Interviewer: The target is a DUF1820 family protein from Marinicella. The site spans several strands, nearby loops and a little helix, and the binder is a nanobody.

Target sequence: MKTKSLYRINYITNADVYELYAQSVSSQDMLGFITLSDLLFEVNTQVVIDPVEERLKTEFEGVKTLHIPLHNVLKIEEVEQKQSCKIKALKAHNNITTLSPQPGTKP

Starting nanobody: QVQLQESGGGLVQAGGSLRLSCAASGSTFGILNMGWYRQAPGKQRELVAVIDSGSIKYADSVKGRFTISRDNAKNTVYLQMDSLRPEDTAVYYCNALQKTRGYTVYWGQGTQVTVSS

Backbone model:
């Protein structure tokens, strides 16, 4: 009964990539979107404060569900352990540009 | 590993029709839905239509003119585009959402649709 899943989600928002953790992911609440709930943020780290995680916790304070358009989703991985949430620049991620296909050899 | 291949794009006069196809191949078990998105130059990619086992959704701008359908036996999704307008000009992308242990979004390489006035 303690096999609740943990997901790491990378998605595009504004010119950044957010890496968040959630315990619930659904594709059926809103077609064309991924829905996250039970977002996890580490808040009781008395020795080291992660300013990115603190910023994200504040940004998502009071959010029960987060709906992300599928075209902004880069990757959703089921993981064993939570790591710190992250904010990354789009350019540093290399393949964020809305999954544009490679130009073919077509005329 | 799922590969998506779009076809059916091209140049068409306003008021005309095109039919797009997208075939999924590879390890297709667990595909929940498939859909069509489009991206015009300088704009963000936007939803056109999505279909799962029991539901269909269209963008308001295409409702009544476009029809999405799916052939599960062929793992293929279609977009019938009627009454085309110049503002429908875009690269059209097929996508698929697969659930295995995690969720994976697959995109095709896109097919250009150009509607001339």
């Amino acid at each position: 009964m303690k096999t609740k899943s943990l997901y790491r989600i990378n998605y595009i928002t504004n010119a950044d990539v957010y890496e968040l953790y959630a315990q619930s992911v659904s594709s059926q609440d809103m077609l064309g979107f991924i829905t996250l709930s039970d977002l996890l943020f580490e808040v009781n780290t008395q020795v080291v404060i992660d300013p990115v995680e603190e910023r994200l916790k504040t940004e998502f304070e009071g959010v029960k569900t987060l709906h992300i358009p599928l075209h902004n989703v880069l990757k959703i991985e089921e993981v064993e352990q939570k790591q710190s949430c992250k904010i990354k620049a789009l350019k540093a991620h290399n393949n964020i540009t809305t999954l544009s296909p490679q130009p073919g050899t077509k005329p | 590993q799922v590969q998506l291949q779009e076809s059916g794009g091209g140049l068409v006069q306003a008021g005309g029709s095109l039919r797009l196809s997208c075939a999924a191949s590879g390890s297709t078990f667990g595909i929940l839905n498939m859909g069509w998105y489009r991206q015009a130059p300088g704009k963000q990619r936007e939803l056109v239509a999505v279909i799962d086992s029991g539901s269909i959704k269209y963008a308001d701008s295409v409702k009544g003119r476009f029809t999405i359908s799916r052939d599960n036996a062929k793992n293929t999704v279609y977009l019938q585009m009627d009454s085309l307008r110049p503002e429908d000009t875009a690269v059209y992308y097929c996508n698929a959402l697969q659930k295995t242990r995690g969720y994976t979004v697959y995109w095709g390489q896109g097919t250009q649709v150009t509607v001339s006035s």

How should I read the outcomes?

Designer: Structures and binding effects alike are computed, not measured, and may be mistaken. Numbering runs sequentially along each chain rather than by an antibody scheme. Every change is to the binder, and each mutant is built on and compared with the running best, initially the starting nanobody.

Interviewer: How does G102A stack up against the running best?

Designer: Far behind it in predicted binding. G102, in CDR3, only grazes target I76 and E78, and the alanine mutant has no reliable bound position. Perhaps the loop needs glycine's flexibility or small size.

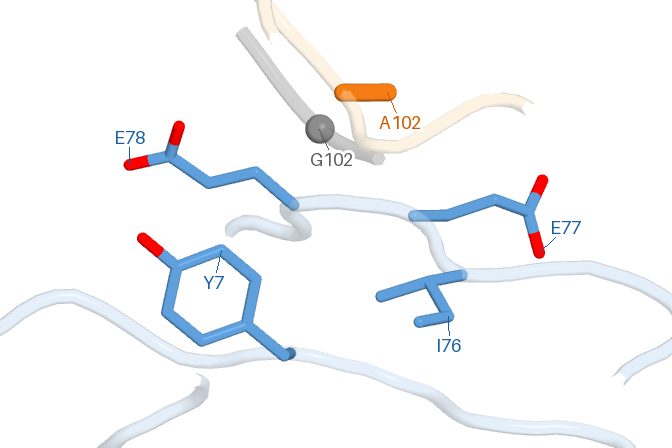
G102A near target Y7, I76, E77 and E78, with the old side chain gray, the new one orange and target residues blue. Throughout, dashed lines are the polar contacts of just the one model drawn; only those that persist from model to model count as bonds in the text.

Interviewer: I'm thinking about L97M. Worth it?

Designer: Probably not; binding is predicted to fall sharply. L97, also in CDR3, rests against target S27 and I34. Methionine is hydrophobic too, but longer and more flexible, and no convincing complex emerges. Shape may matter here.

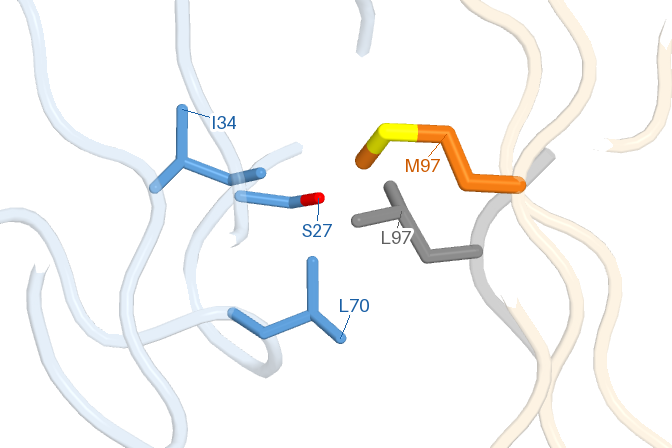
L97M with target S27, I34 and L70.

Interviewer: Evaluate L97F: better binder, worse binder, or equivalent?

Designer: A far worse binder, by prediction. With a ring replacing the leucine that meets target S27 and I34, the nanobody's placement becomes uncertain. Phenylalanine may be too broad for that space, and L97 stays.

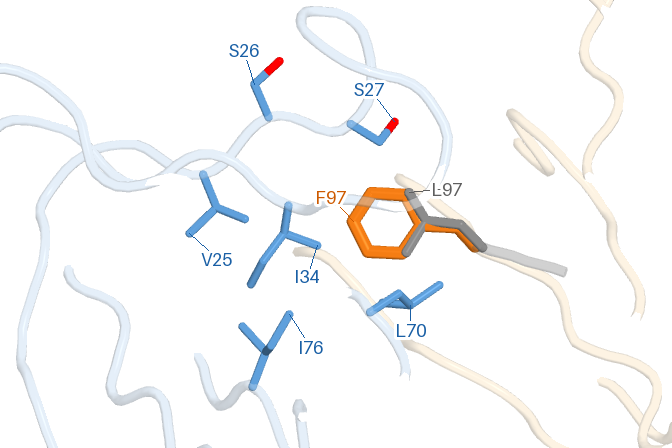
L97F among target V25, S26, S27, I34, L70 and I76.

Interviewer: Does K57S favour binding or disfavour it?

Designer: Neither, the prediction suggests. K57, in CDR2, lies against target L31 and hydrogen-bonds to its backbone. Serine keeps the packing without the bond, so that bond seems dispensable here. The running best keeps lysine.

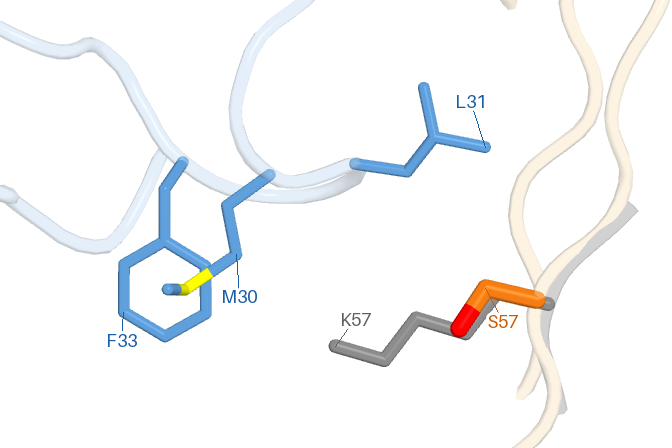
K57S beside target M30, L31 and F33.

Interviewer: How does D52I compare with the running best?

Designer: It is predicted to be far behind. D52, in CDR2, contacts target L31. Isoleucine might seem a natural partner for leucine, yet the mutant cannot be placed with confidence. Aspartate's polarity or shape may support the loop.

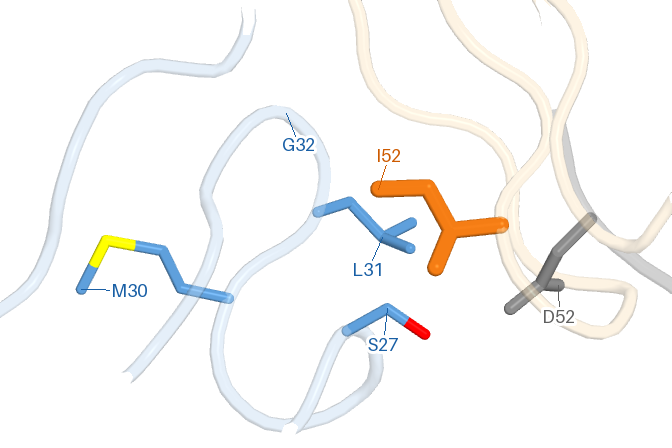
D52I laid onto the earlier design's pose, with target S27, M30, L31 and G32.

Interviewer: Is Y103T worth making?

Designer: Probably not; a large drop in binding is predicted. Y103, in CDR3, nestles against target Y7, V25 and I76 and hydrogen-bonds to the V25 backbone. Threonine is probably too short to span that patch, and no dependable binding mode appears.

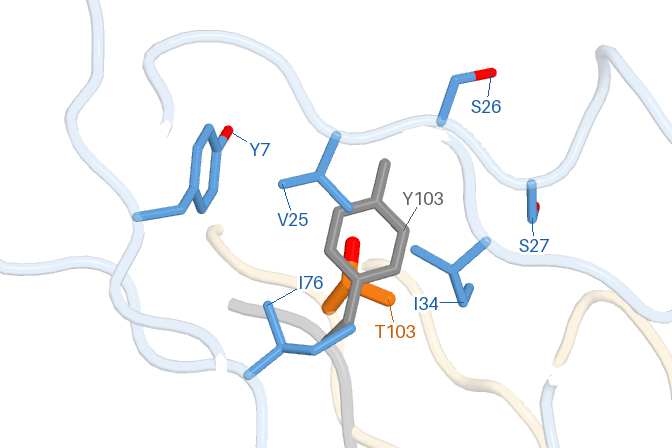
Y103T with target Y7, V25, I34 and I76.

Interviewer: Take K57P with Y103F: better, worse, or equivalent?

Designer: Far worse, as modelled, with no trustworthy arrangement. Proline cannot supply lysine's hydrogen bond to target L31 and constrains the backbone, while phenylalanine lacks the hydroxyl that probably bonds to target V25. Either change, or both, could be responsible.

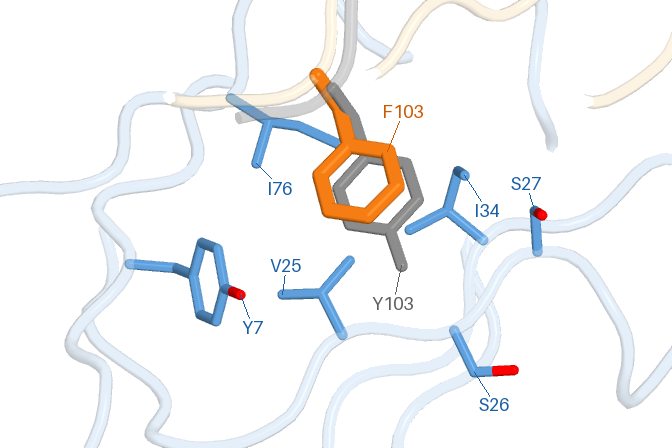
Y103F with target Y7, V25, I34 and I76.

Interviewer: Does L97G favour binding?

Designer: It strongly disfavours predicted binding. Glycine removes the side chain that meets target S27 and I34, and the complex becomes uncertain. Together with the methionine and phenylalanine results, this suggests a need for leucine's particular shape.

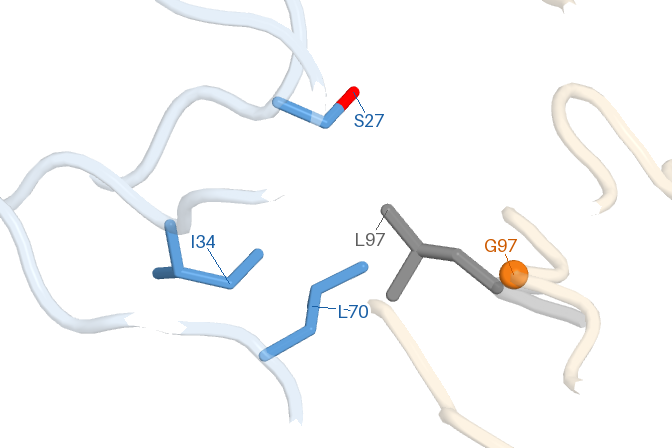
L97G laid onto the earlier design's pose, with target S27, I34 and L70.

Interviewer: Where does L32I with R101K stand against the running best?

Designer: Behind it in the prediction. L32, in CDR1, brushes target S27, and R101, in CDR3, skims target Y7 and E78. Both changes are conservative, yet the mutant has no clear placement. Such light contacts don't explain the loss.

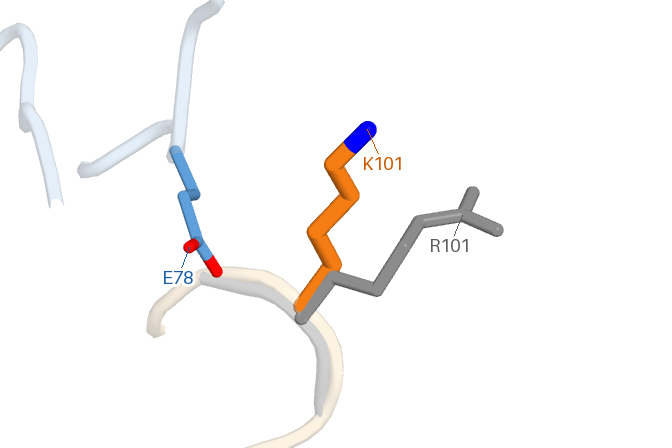
R101K beside target E78.

Interviewer: What about L32T alone? Worth it?

Designer: Probably not; binding is predicted to fall. Threonine is smaller and could in principle hydrogen-bond to target S27, which leucine hardly reaches, but no reliable complex results. As the isoleucine-containing mutant also falls behind, leucine may help organise the binder's loops.

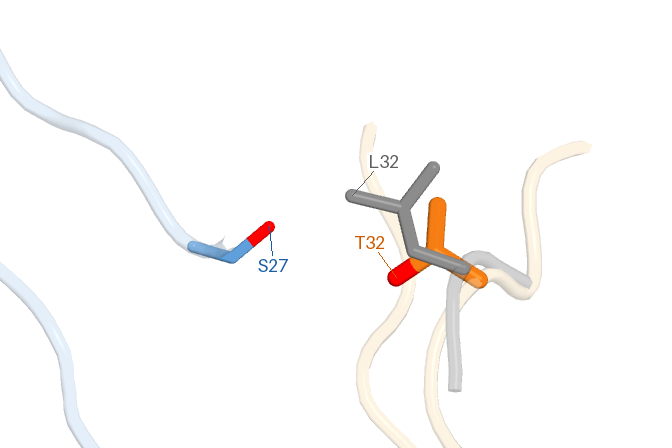
L32T beside target S27.

Interviewer: Evaluate L97Y with Y103N.

Designer: A far worse binder is predicted, with its position unresolved. Tyrosine adds bulk where leucine meets target S27 and I34, and asparagine removes the ring lying against target Y7, V25 and I76. Both positions are sensitive individually, so the blame can't be divided.

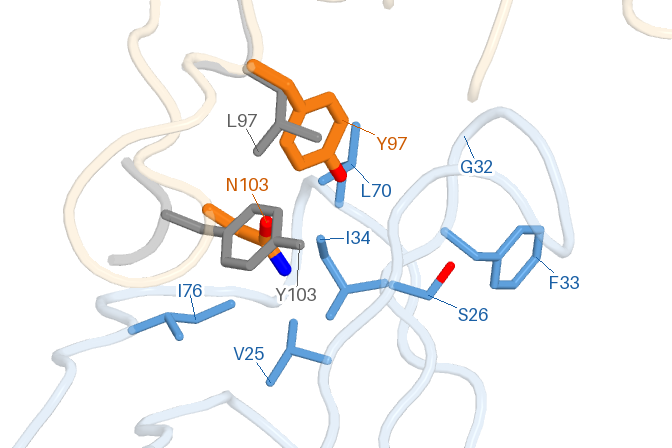
Y103N and L97Y laid onto the earlier design's pose, with target V25, I34, L70 and I76.

Interviewer: Does Y103F with V105A favour binding or disfavour it?

Designer: Disfavours it heavily, by prediction, leaving no credible binding mode. Position 103 loses its hydroxyl, and alanine shortens the CDR3 valine that touches target V73. Both mutants containing Y103F fare badly, but neither isolates that change.

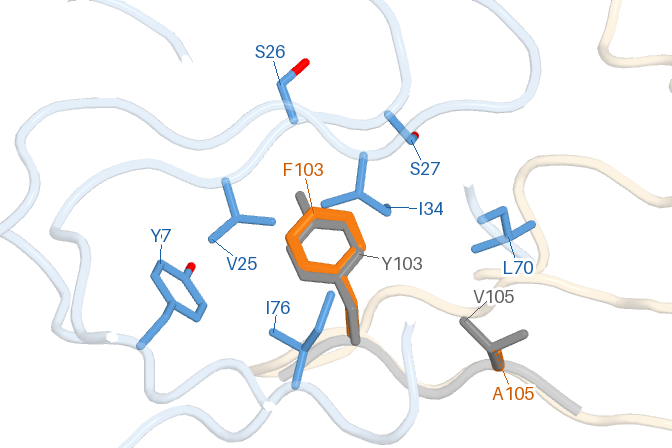
Y103F and V105A with target Y7, V25, L70 and I76.

Interviewer: How does S55N with R101I stack up?

Designer: Far behind, as computed, so the starting design remains the running best. S55, in CDR2, just reaches target L31, and R101 lies near target Y7 and E78. The mutant's placement is doubtful. Losing a positive charge near glutamate might hurt, though S55N could contribute.

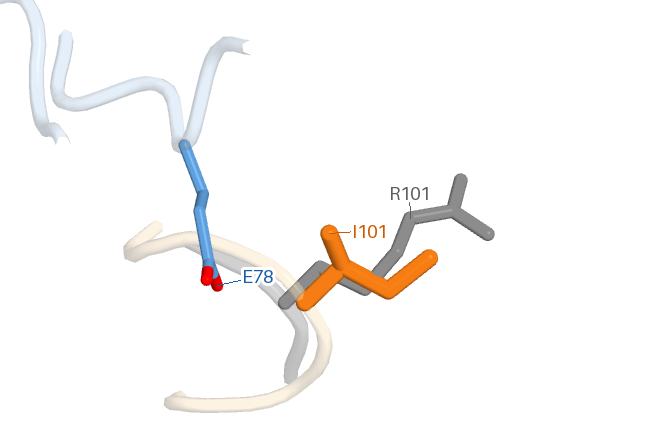
R101I beside target E78.

Interviewer: I'm thinking about V50I. Worth it?

Designer: Probably, yes. A gain in binding is predicted. V50, in CDR2, sits against target L31; isoleucine keeps that contact and also reaches target G32. Its extra carbon plausibly fills spare room beside this loop. V50I joins the running best.

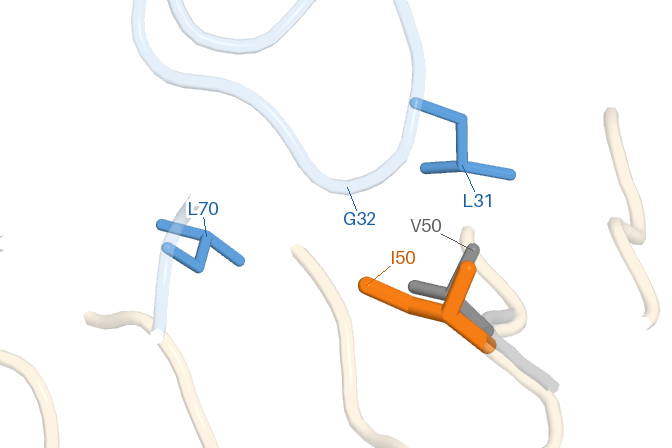
V50I with target L31, G32 and L70.

Interviewer: Evaluate V105P: better, worse, or equivalent?

Designer: A better binder, as predicted, and the change is carried forward. In the running best, V105 contacts target L70 and V73. Proline contacts V73 and L74 instead, while binder L97 loses its contact with target I34. The ring may suit this hydrophobic stretch or stiffen CDR3 helpfully.

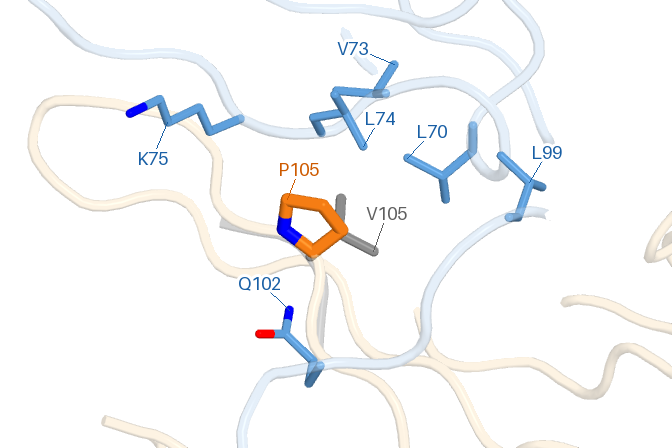
V105P with target L70, V73, L74 and K75.

Interviewer: Does I50T favour binding or disfavour it?

Designer: Disfavours it greatly in the prediction. Threonine still touches target L31, but the nanobody shifts: its K57 loses the hydrogen bond to that residue's backbone, and its L97 regains target I34. A polar hydroxyl probably suits the target leucine less than a hydrocarbon does. I50 stays.

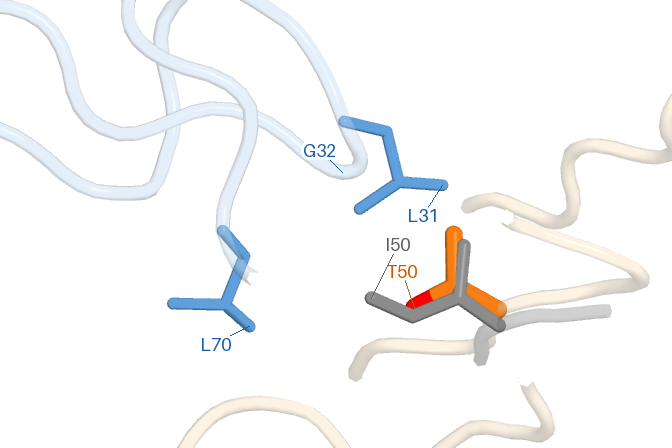
I50T with target L31, G32 and L70.

Interviewer: How does I50T with G102R compare?

Designer: Far behind the running best in predicted binding, with no dependable placement. Threonine again replaces the isoleucine against target L31, and arginine adds bulk and charge near target I76 and E78. I50T is damaging alone, so we learn only that G102R doesn't rescue it.

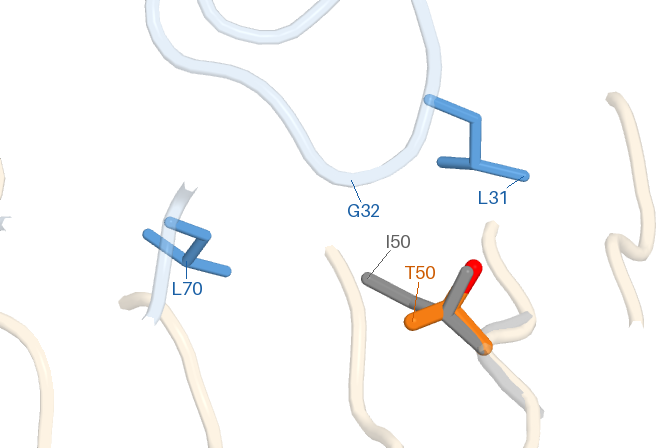
I50T laid onto the earlier design's pose, with target L31, G32 and L70.

Interviewer: Is F29S with S55K worth making?

Designer: Probably, yes; binding is predicted to improve, and both enter the running best. Position 29, in CDR1, has no consistent target contact before or after. Position 55 only grazes target L31 as either serine or lysine, and binder D52 stops resting on L31. The contacts don't explain the gain, and neither change can be credited alone.

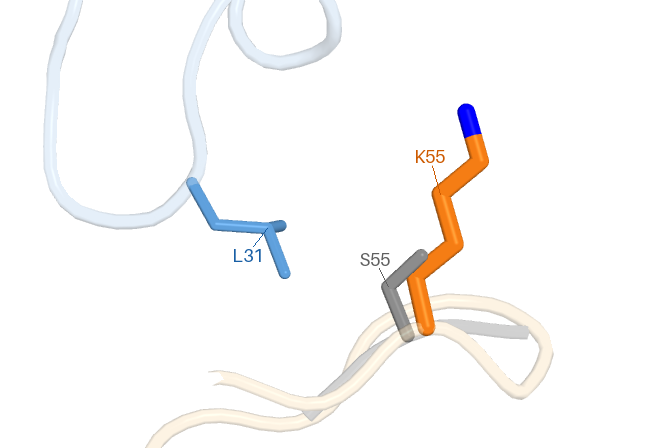
S55K beside target L31.

Interviewer: Evaluate I56F: better, worse, or equivalent?

Designer: About equivalent in predicted binding. This CDR2 position makes only glancing contact with target L31 as either residue, so the ring seems to add nothing useful. The running best keeps I56.

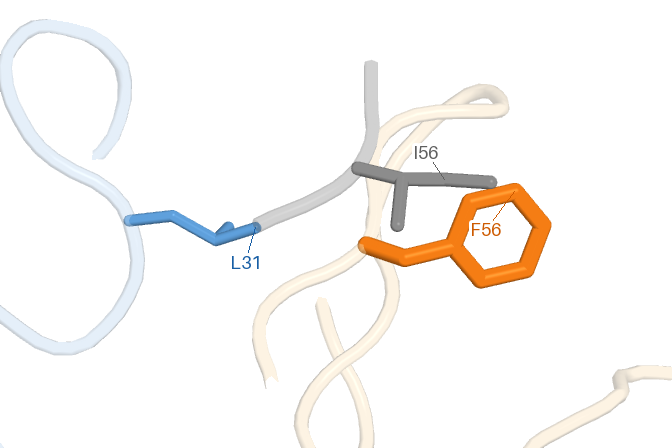
I56F beside target L31.

Interviewer: Which design comes out best overall?

Designer: The one carrying F29S, V50I, S55K and V105P. It is predicted to bind far better than the start, with moderate confidence in its modelled interface.

Final nanobody: QVQLQESGGGLVQAGGSLRLSCAASGSTSGILNMGWYRQAPGKQRELVAIIDSGKIKYADSVKGRFTISRDNAKNTVYLQMDSLRPEDTAVYYCNALQKTRGYTPYWGQGTQVTVSS

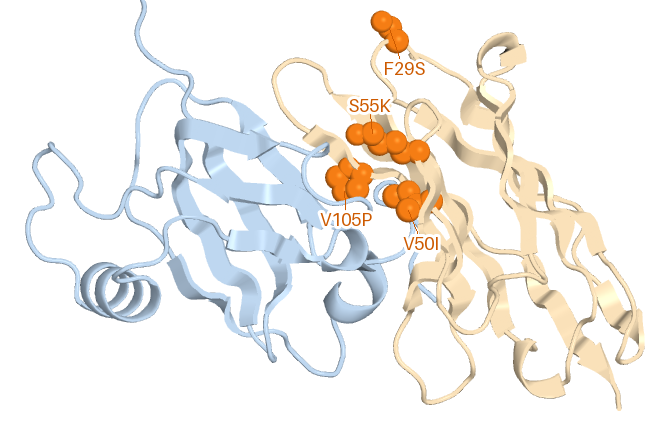
The whole final complex, with the target pale blue, the binder pale orange and side chains that differ from the start as orange spheres.

Interviewer: So what does this target want from a binder?

Designer: The predictions favour closely fitted hydrophobic contacts. Against target L31, binder position 50 does best with isoleucine, ahead of valine and far ahead of polar threonine. Binder K57 also meets L31 and bonds to its backbone, though serine does about as well.

In CDR3, they favour tyrosine at 103, which in the final design lies against target V25 and I76 and hydrogen-bonds to both backbones, using its own backbone for I76. They favour proline at 105, against target V73 and L74, and leucine at 97, now against target L70. Binder R101 forms a salt bridge with target E78. Framework aromatics, never varied here, complete the interface: Y37 meets target H71, and W107 meets target H71, S100 and P101.

The predictions also favour keeping F29S and S55K as a pair. They argue against resizing L97, shortening Y103, putting threonine at 32 or 50, putting isoleucine at 52, or adding a side chain at G102.